# Shaping a nanobody against a prolyl isomerase

A tryptophan, set in a helix among tyrosines and phenylalanines, is the most distinctive residue of this site on a peptidyl-prolyl cis-trans isomerase from Actinomycetota. The binder is a nanobody, whose three variable loops are CDR1, CDR2 and CDR3. Every structure and every verdict on binding here is computed, not measured.

Target sequence, possibly one domain of the protein: MRKTHKLALAILPIFLITACSTDGGVDSMTNQGQSSSALPEIGGTKGSKPSITAPSGQAPSTLQSKDIFIGSGKEAIATSTLEVHYTLMAWGTGQIVESSWDRGQTATFPLNGVIAGWQQGIPGMKEGGRRLLVIPPDLGYGAQGAGGAIGPNETLVFVVDLVSVI

Starting nanobody: QLQLVESGGGLVQAGGSMRLSCAASGTFRFSYMGWHRQAPGKQRELVAKIEDGIITYDDSVKGRFTISRDNTKNTVYLQMNSLKVEDTAVYYCAARLEYPTKELYWGQGTQVTVSS

Backbone model:
Amino acid sequence: MRKTHKLALAILPIFLITACSTDGGVDSMTNQGQSSSALPEIGGTKGSKPSITAPSGQAPSTLQSKDIFIGSGKEAIATSTLEVHYTLMAWGTGQIVESSWDRGQTATFPLNGVIAGWQQGIPGMKEGGRRLLVIPPDLGYGAQGAGGAIGPNETLVFVVDLVSVI
Amino acid sequence: QLQLVESGGGLVQAGGSMRLSCAASGTFRFSYMGWHRQAPGKQRELVAKIEDGIITYDDSVKGRFTISRDNTKNTVYLQMNSLKVEDTAVYYCAARLEYPTKELYWGQGTQVTVSS
């Protein structure tokens, strides 16, 4: 690949702000509305349920996305239907709300039928990958919430394993 | 496409009983399954739901209606006892797939008419 020509790179947005992100400390710019140290830490090995460290402090006001593992298979695009494992934590309580790992079965979702945070945050993932998404309420379930454990104005923490692109 | 199909509605005398069923197509898992109703001239309202394993009833039906779910058949039921004329409505099954789905899916509805 000729990387330098594709400049699509202009999108390296956030990392390029390396200048801004943080070498050796807090970088004062760049960045999103908060430091990267505010994102939940994700543990666990491939093929098993991840651990999600409960976050503290203010939730990010914009979609945050971080690859935990980078996959090598088919790439998800906006029109894809995906087979995934996922784990959902509510930011406000730090509690796991739901996980496909606990049911022992993957789940299948068309991207056009899911919340906006997934629609914006999942494309570009490849099969075999694991991605953290921190989804503000306006890209999740908004002021209405989704009932049950996801109430009004809840920030969602998803860890998504892309099993296959269908 | 996900489809919800209600059955079991019809005419029943006050004081009687009726059971509604709602079958979902496919092998989807639902985080929410419930029943709503719309009486003539009124807004659609919740009757009963199962969400995240928790059952909730509208106050007007508590003690008379029972919601239950058969996950092996992807079906939710509404047992309606001690029916009143005020229970006359179109009854809609509703379901939402597991997170992160955004939509509540609706059946086409089944008429329940309670005569005095």

Residues are numbered sequentially along each chain, not by an antibody scheme. All substitutions are in the binder, and each variant is built on and compared with the best design so far. At first that is the starting nanobody, which has no reliably predicted position on the target.

## 1. L97->P/K102->T

What happens when CDR3 trades a leucine for proline and a lysine for threonine?

Result: Predicted binding is unchanged. Proline restricts the backbone and threonine removes a positive charge, but the nanobody still finds no definite position. Neither substitution is kept.

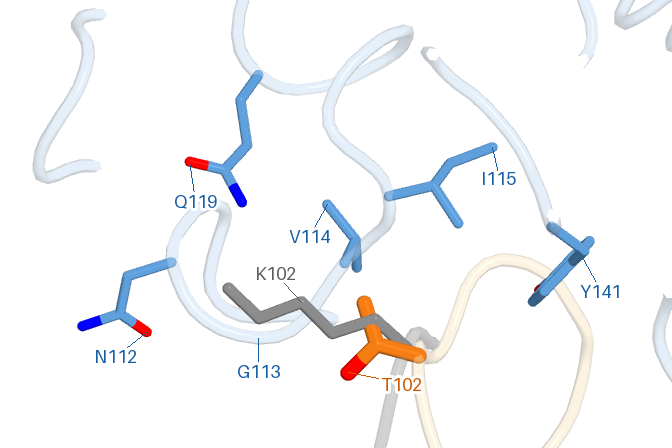
K102->T near target G113, V114 and I115, with the old side chain gray, the new one orange and target residues blue. Dashes in these pictures mark polar contacts in a single prediction; the description keeps to bonds found in a majority of the models.

## 2. R29->Y/S31->G

Does CDR1 do better with an aromatic ring in place of arginine and a flexible glycine in place of serine?

Result: Predicted binding stays about the same. The placement remains too uncertain for contacts to be read, and the starting design stands.

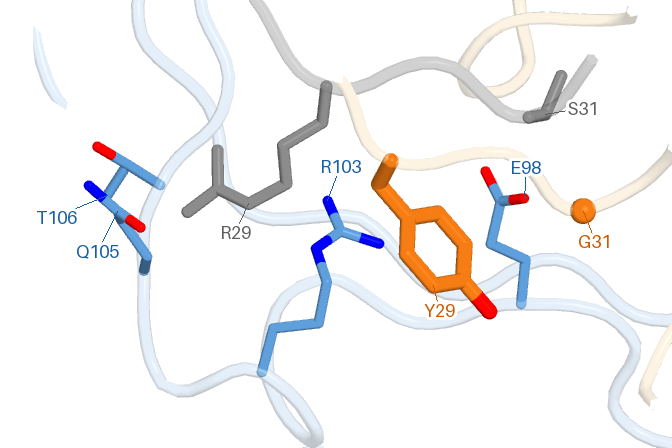
R29->Y/S31->G with target E98, R103, Q105 and T106.

## 3. F28->Y

What does one added hydroxyl on a CDR1 phenylalanine do?

Result: It leaves predicted binding unchanged. Tyrosine keeps the ring and can also form a hydrogen bond, but on its own it does not settle the nanobody on the target, and it is set aside.

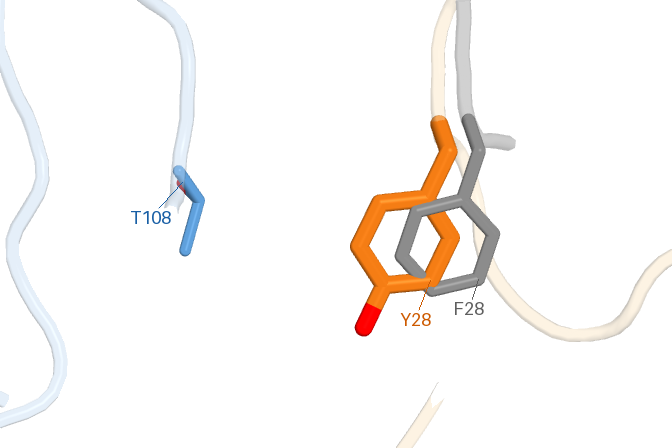
F28->Y beside target T108.

## 4. R96->S/P100->A

How does CDR3 respond when an arginine and a proline give way to two small residues?

Result: Predicted binding is weaker, so both are dropped. The loop loses a charge and a backbone constraint together, and without a dependable structure the two effects cannot be separated.

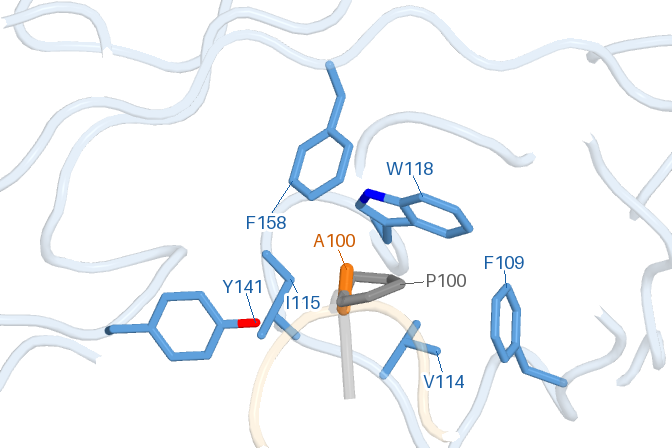
P100->A among target F109, V114, I115 and W118.

## 5. P100->Q

What if only that proline changes, this time to glutamine?

Result: Predicted binding is reduced, and now position 100 alone is responsible. No trustworthy contacts show why, though a flexible, polar side chain may be a poor stand-in for a rigid, nonpolar ring. The binder keeps P100.

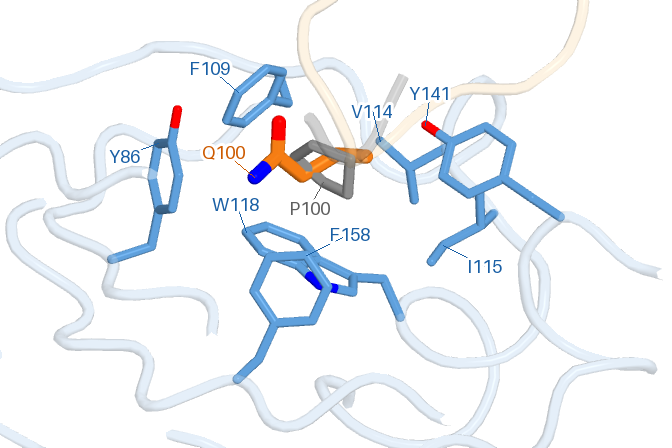
P100->Q among target Y86, F109, W118 and Y141.

## 6. E51->Y/E98->N/P100->W/K102->Q

Is it useful to remove three charges across CDR2 and CDR3 while adding two large aromatic side chains?

Result: The variant has weaker predicted binding and is discarded. It has no clear placement to interpret. Losing the binder's P100 is a plausible cause, but any of the four substitutions could contribute.

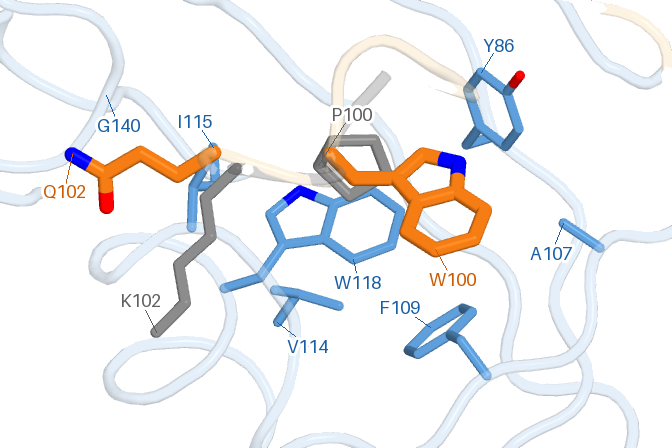
P100->W/K102->Q with target Y86, F109, V114 and W118.

## 7. E51->L

Does a hydrophobic leucine serve CDR2 better than an acidic glutamate?

Result: Predicted binding is essentially level. The complex is still ill defined, and this charge alone does not seem to be the obstacle. The binder retains E51.

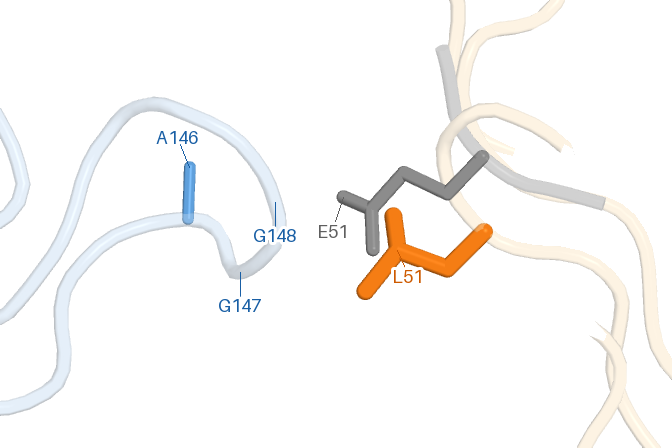
E51->L near target A146, G147 and G148.

## 8. R29->N/S31->I/P100->M/K102->S

What comes of giving CDR1 and CDR3 each one fewer positive charge and a larger hydrophobic side chain?

Result: Predicted binding is reduced, and nothing is carried forward. No reliable interface emerges. Methionine is nonpolar but lacks proline's ring, so shape may matter at position 100, although the other substitutions cloud that inference.

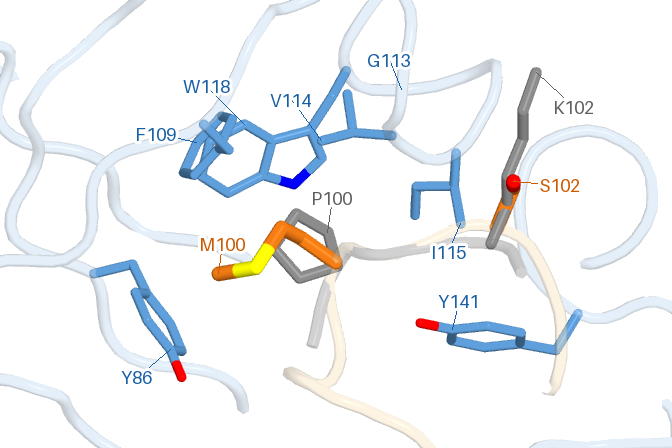
P100->M/K102->S with target F109, G113, I115 and W118.

## 9. E51->D/P100->A

How does a shorter acid in CDR2 combine with alanine in CDR3?

Result: The pair gives weaker predicted binding and is rejected. Contacts again cannot be assigned, but every variant so far that replaces the binder's P100 has lost ground.

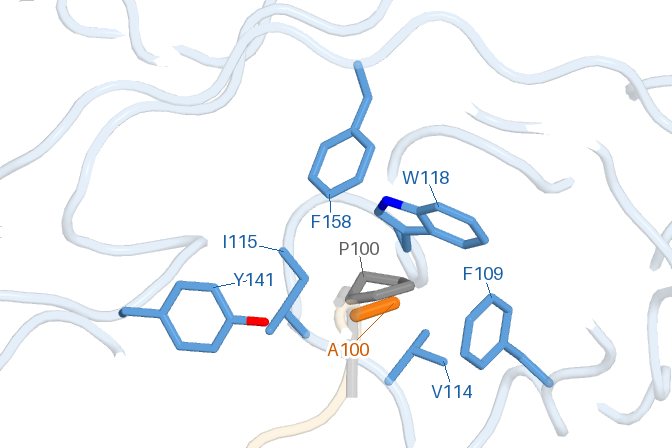
P100->A with target V114, W118, Y141 and F158.

## 10. D52->G

What if the neighbouring CDR2 aspartate loses its side chain altogether?

Result: Predicted binding is unchanged. Less charge and more backbone freedom leave the nanobody's position unresolved, so the starting sequence remains the best design so far.

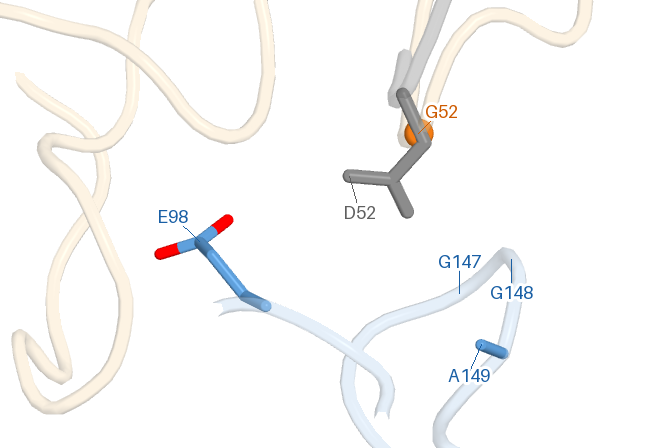
D52->G near target E98, G147, G148 and A149.

## 11. Y99->K/T101->I

What do a lysine and an isoleucine achieve on either side of the CDR3 proline?

Result: Predicted binding is about the same, although the nanobody now takes a definite position. Its K99 forms a salt bridge with target E98, lies against target L88, Y141, A146 and I150, and hydrogen-bonds through its backbone to target Y86 and E98. Its I101 touches target F109 and makes a backbone hydrogen bond to target Y141.

These contacts are chemically sensible and do not explain the lack of gain. The pair is not kept.

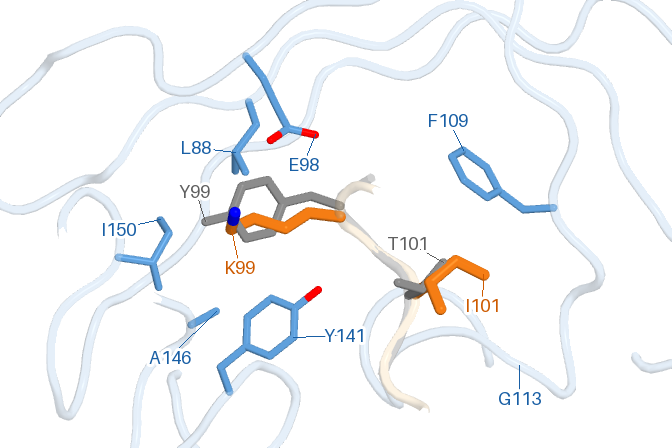
Y99->K/T101->I with target L88, E98, F109 and Y141.

## 12. S31->P/E51->M

Does a stiffer CDR1 help when paired with methionine in CDR2?

Result: There is no real change in predicted binding. Like the starting design, which stays in place, this variant has no convincing docking position.

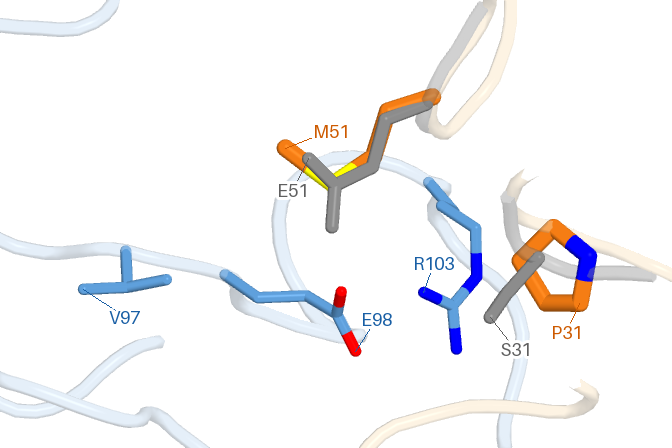
S31->P/E51->M near target V97, E98 and R103, with the old binder laid onto the new pose.

## 13. F28->Y/L97->P/E98->R/T101->S

What happens when the CDR1 tyrosine returns alongside a second proline, a charge reversal and a serine in CDR3?

Result: Predicted binding is stronger, making this the best design so far. Where the start has no settled interface, binder Y28 now rests against target F109 and hydrogen-bonds to the backbone of target T108, a bond that phenylalanine's side chain cannot make. The backbones of binder R98 and S101 both bond to target Y141. Binder P97 has no consistent contact, though it may shape the loop.

No single substitution can take the credit, and F28->Y alone makes no difference in variant 3. All four are carried forward.

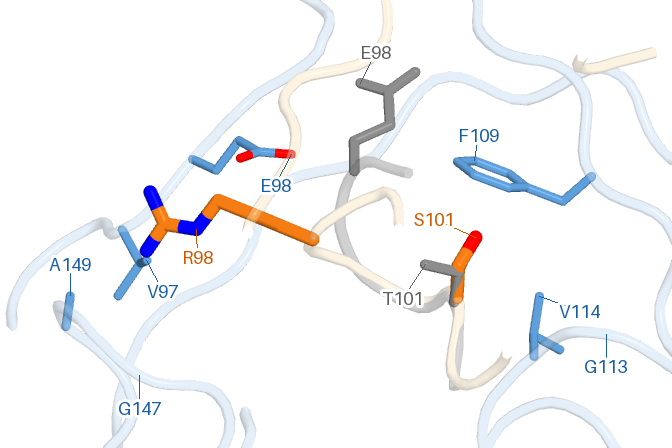
E98->R/T101->S with target V97, E98, F109 and G113.

## 14. T27->N/R29->E/R98->Y/Y99->R

The target offers an acidic E98 and a basic R103. Does rearranging the charges of CDR1 and CDR3 make a difference?

Result: Predicted binding is unchanged. The salt bridge from binder R29 to target E98 gives way to one from E29 to target R103, while binder R99 pairs with target E98. Binder Y98 lies against both of these target residues but loses the backbone bond to target Y141.

There are other costs. R99 lacks the tyrosine's contacts with target V97, I150 and F158, N27 only grazes target Q105, and binder Y28 lets go of target T108 and F109. Better charge pairing may be offset by lost packing, and the variant is not adopted.

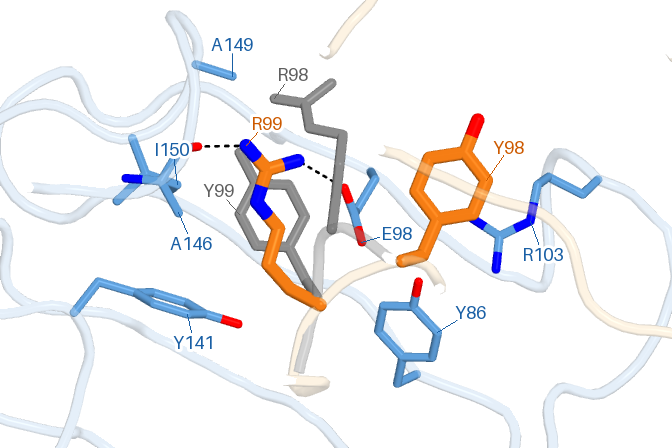
R98->Y/Y99->R with target Y86, E98, R103 and Y141.

## 15. Y99->T

Can a small threonine stand in for the large CDR3 tyrosine?

Result: Predicted binding holds about steady. T99 preserves the backbone bond to target Y86 and the packing against target L88, Y141 and F158, and it hydrogen-bonds to target E98. Contacts with target V97 and I150 disappear, as does the salt bridge made by binder R29.

Tyrosine, lysine, arginine and threonine at this position all make the same backbone bond and touch target L88 and Y141, which suggests that these shared features matter more than the ring. With no gain, Y99 stays.

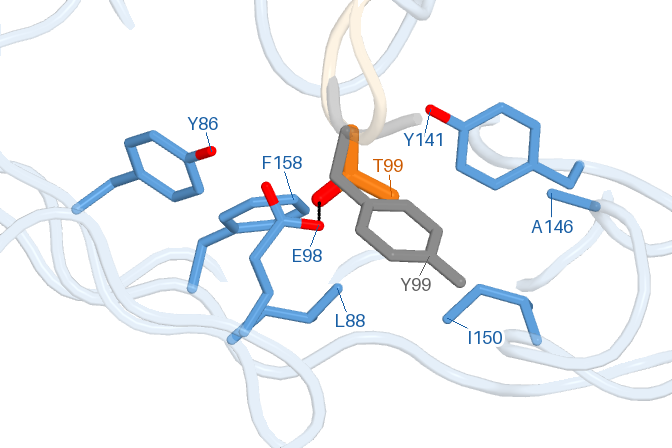
Y99->T among target Y86, L88, E98, Y141 and F158.

## 16. K102->T

What does threonine at CDR3 position 102 do by itself in the present design?

Result: Predicted binding is much stronger, and the substitution is kept. Like lysine, T102 makes a backbone-to-backbone hydrogen bond with target G113 and sits against target V114 and I115. Its short side chain also places a hydroxyl where it bonds to the G113 backbone, plausibly fastening CDR3 to this target loop.

Elsewhere, binder T27, Y28 and P97 gain contacts with target R103, A107 and F109, respectively. Binder R29 loses its salt bridge, and S101 its bond to target Y141. The same substitution brings no gain as part of variant 1, so its value probably depends on a loop that is already in position.

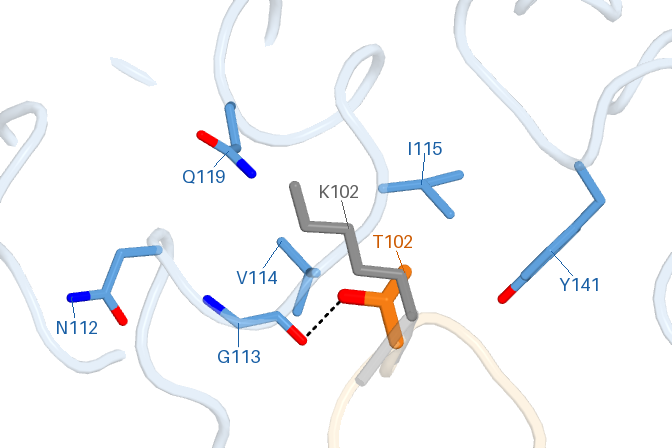
K102->T beside target N112, G113, V114 and I115.

## 17. D52->Y/P100->Y/S101->L/T102->F

Does this largely hydrophobic site welcome bulkier side chains, one in CDR2 and three in CDR3?

Result: Predicted binding is sharply reduced, and the nanobody no longer has a reliable position. Before the change, binder D52 only brushes target A146 and G147, but P100 nestles among target F109, V114 and W118, with backbone bonds to target I115 and Y141. Binder S101 touches target F109, and T102 holds target G113.

Larger residues probably overcrowd this close fit, and phenylalanine has no hydroxyl to offer G113. The blame cannot be divided among the four, though the snug setting of P100 suggests why its earlier replacements fare badly. All are discarded.

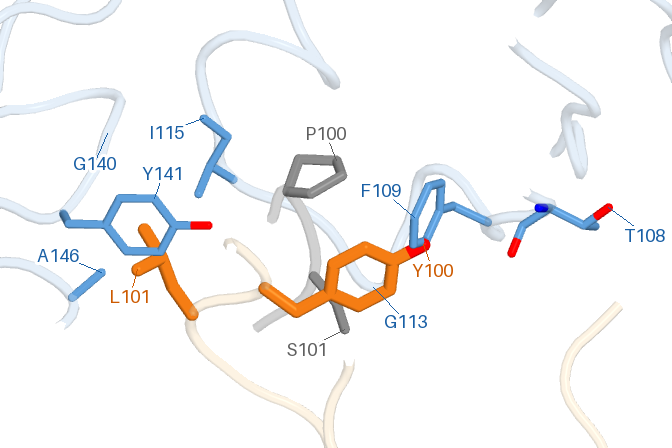
P100->Y/S101->L with target F109, G113, I115 and Y141, the variant laid onto the earlier design's pose.

## 18. F30->L/E103->Q

What follows from a smaller hydrophobic residue in CDR1 and an amide in place of an acid in CDR3?

Result: Predicted binding is improved, and both substitutions are kept. Binder position 30 makes no lasting target contact before or after, and Q103 touches target G113 just as E103 does. The one addition is binder R29 resting against target E98. The contacts do little to explain the gain, which may reflect loop shape or the loss of a negative charge.

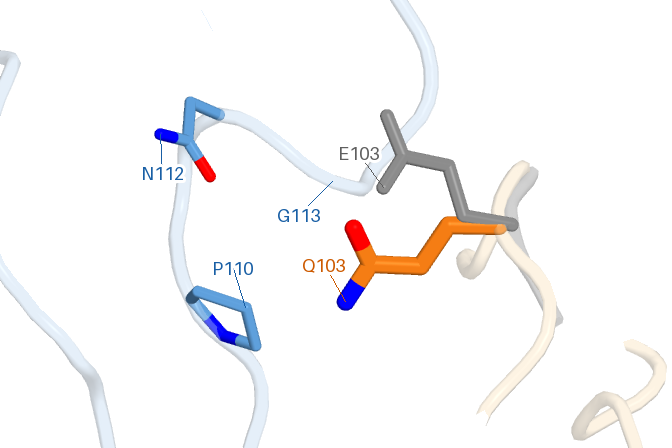
E103->Q near target P110, N112 and G113.

## The final design

Variant 18 is the best overall, with far stronger predicted binding than the start. It carries F28->Y/F30->L/L97->P/E98->R/T101->S/K102->T/E103->Q.

Final sequence: QLQLVESGGGLVQAGGSMRLSCAASGTYRLSYMGWHRQAPGKQRELVAKIEDGIITYDDSVKGRFTISRDNTKNTVYLQMNSLKVEDTAVYYCAARPRYPSTQLYWGQGTQVTVSS

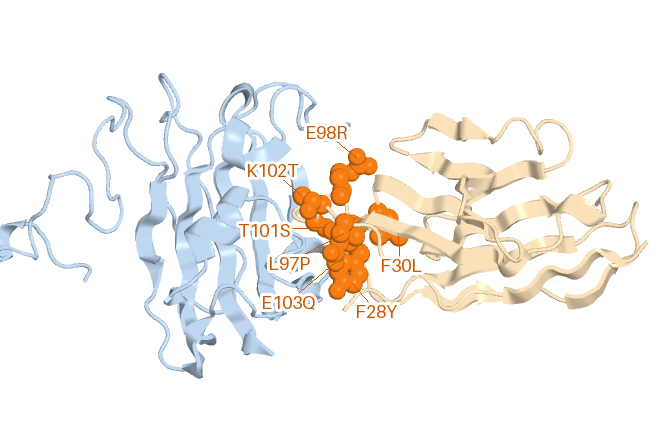
The whole final complex, with the target pale blue, the binder pale orange and side chains that differ from the start as orange spheres.

## What this target wants from a binder

The predictions favor an interface carried by CDR3 positions 97 to 103, combining compact side chains with backbone hydrogen bonds. The clearest preferences are proline at 100, fitted against target F109, V114 and W118, and threonine at 102, whose hydroxyl reaches the backbone of target G113. Position 99 is more tolerant: tyrosine and threonine serve about equally, each touching target L88 and Y141 while the backbone bonds to target Y86.

Other preferences rest on substitutions made in groups. Binder Y28, P97 and S101 gather around target F109, with the Y28 hydroxyl bonding to target T108. Binder R98 contributes through its backbone, and a neutral Q103 is favored together with L30. The original T27 adds hydrogen bonds to target Q105.

The predictions argue against replacing P100 or loading positions 100 to 102 with bulky residues, and they show no net gain from the variants that add salt bridges at position 99 or alter only CDR2. They favor a compact proline in the aromatic pocket, followed by small polar residues that bond to the target's backbone.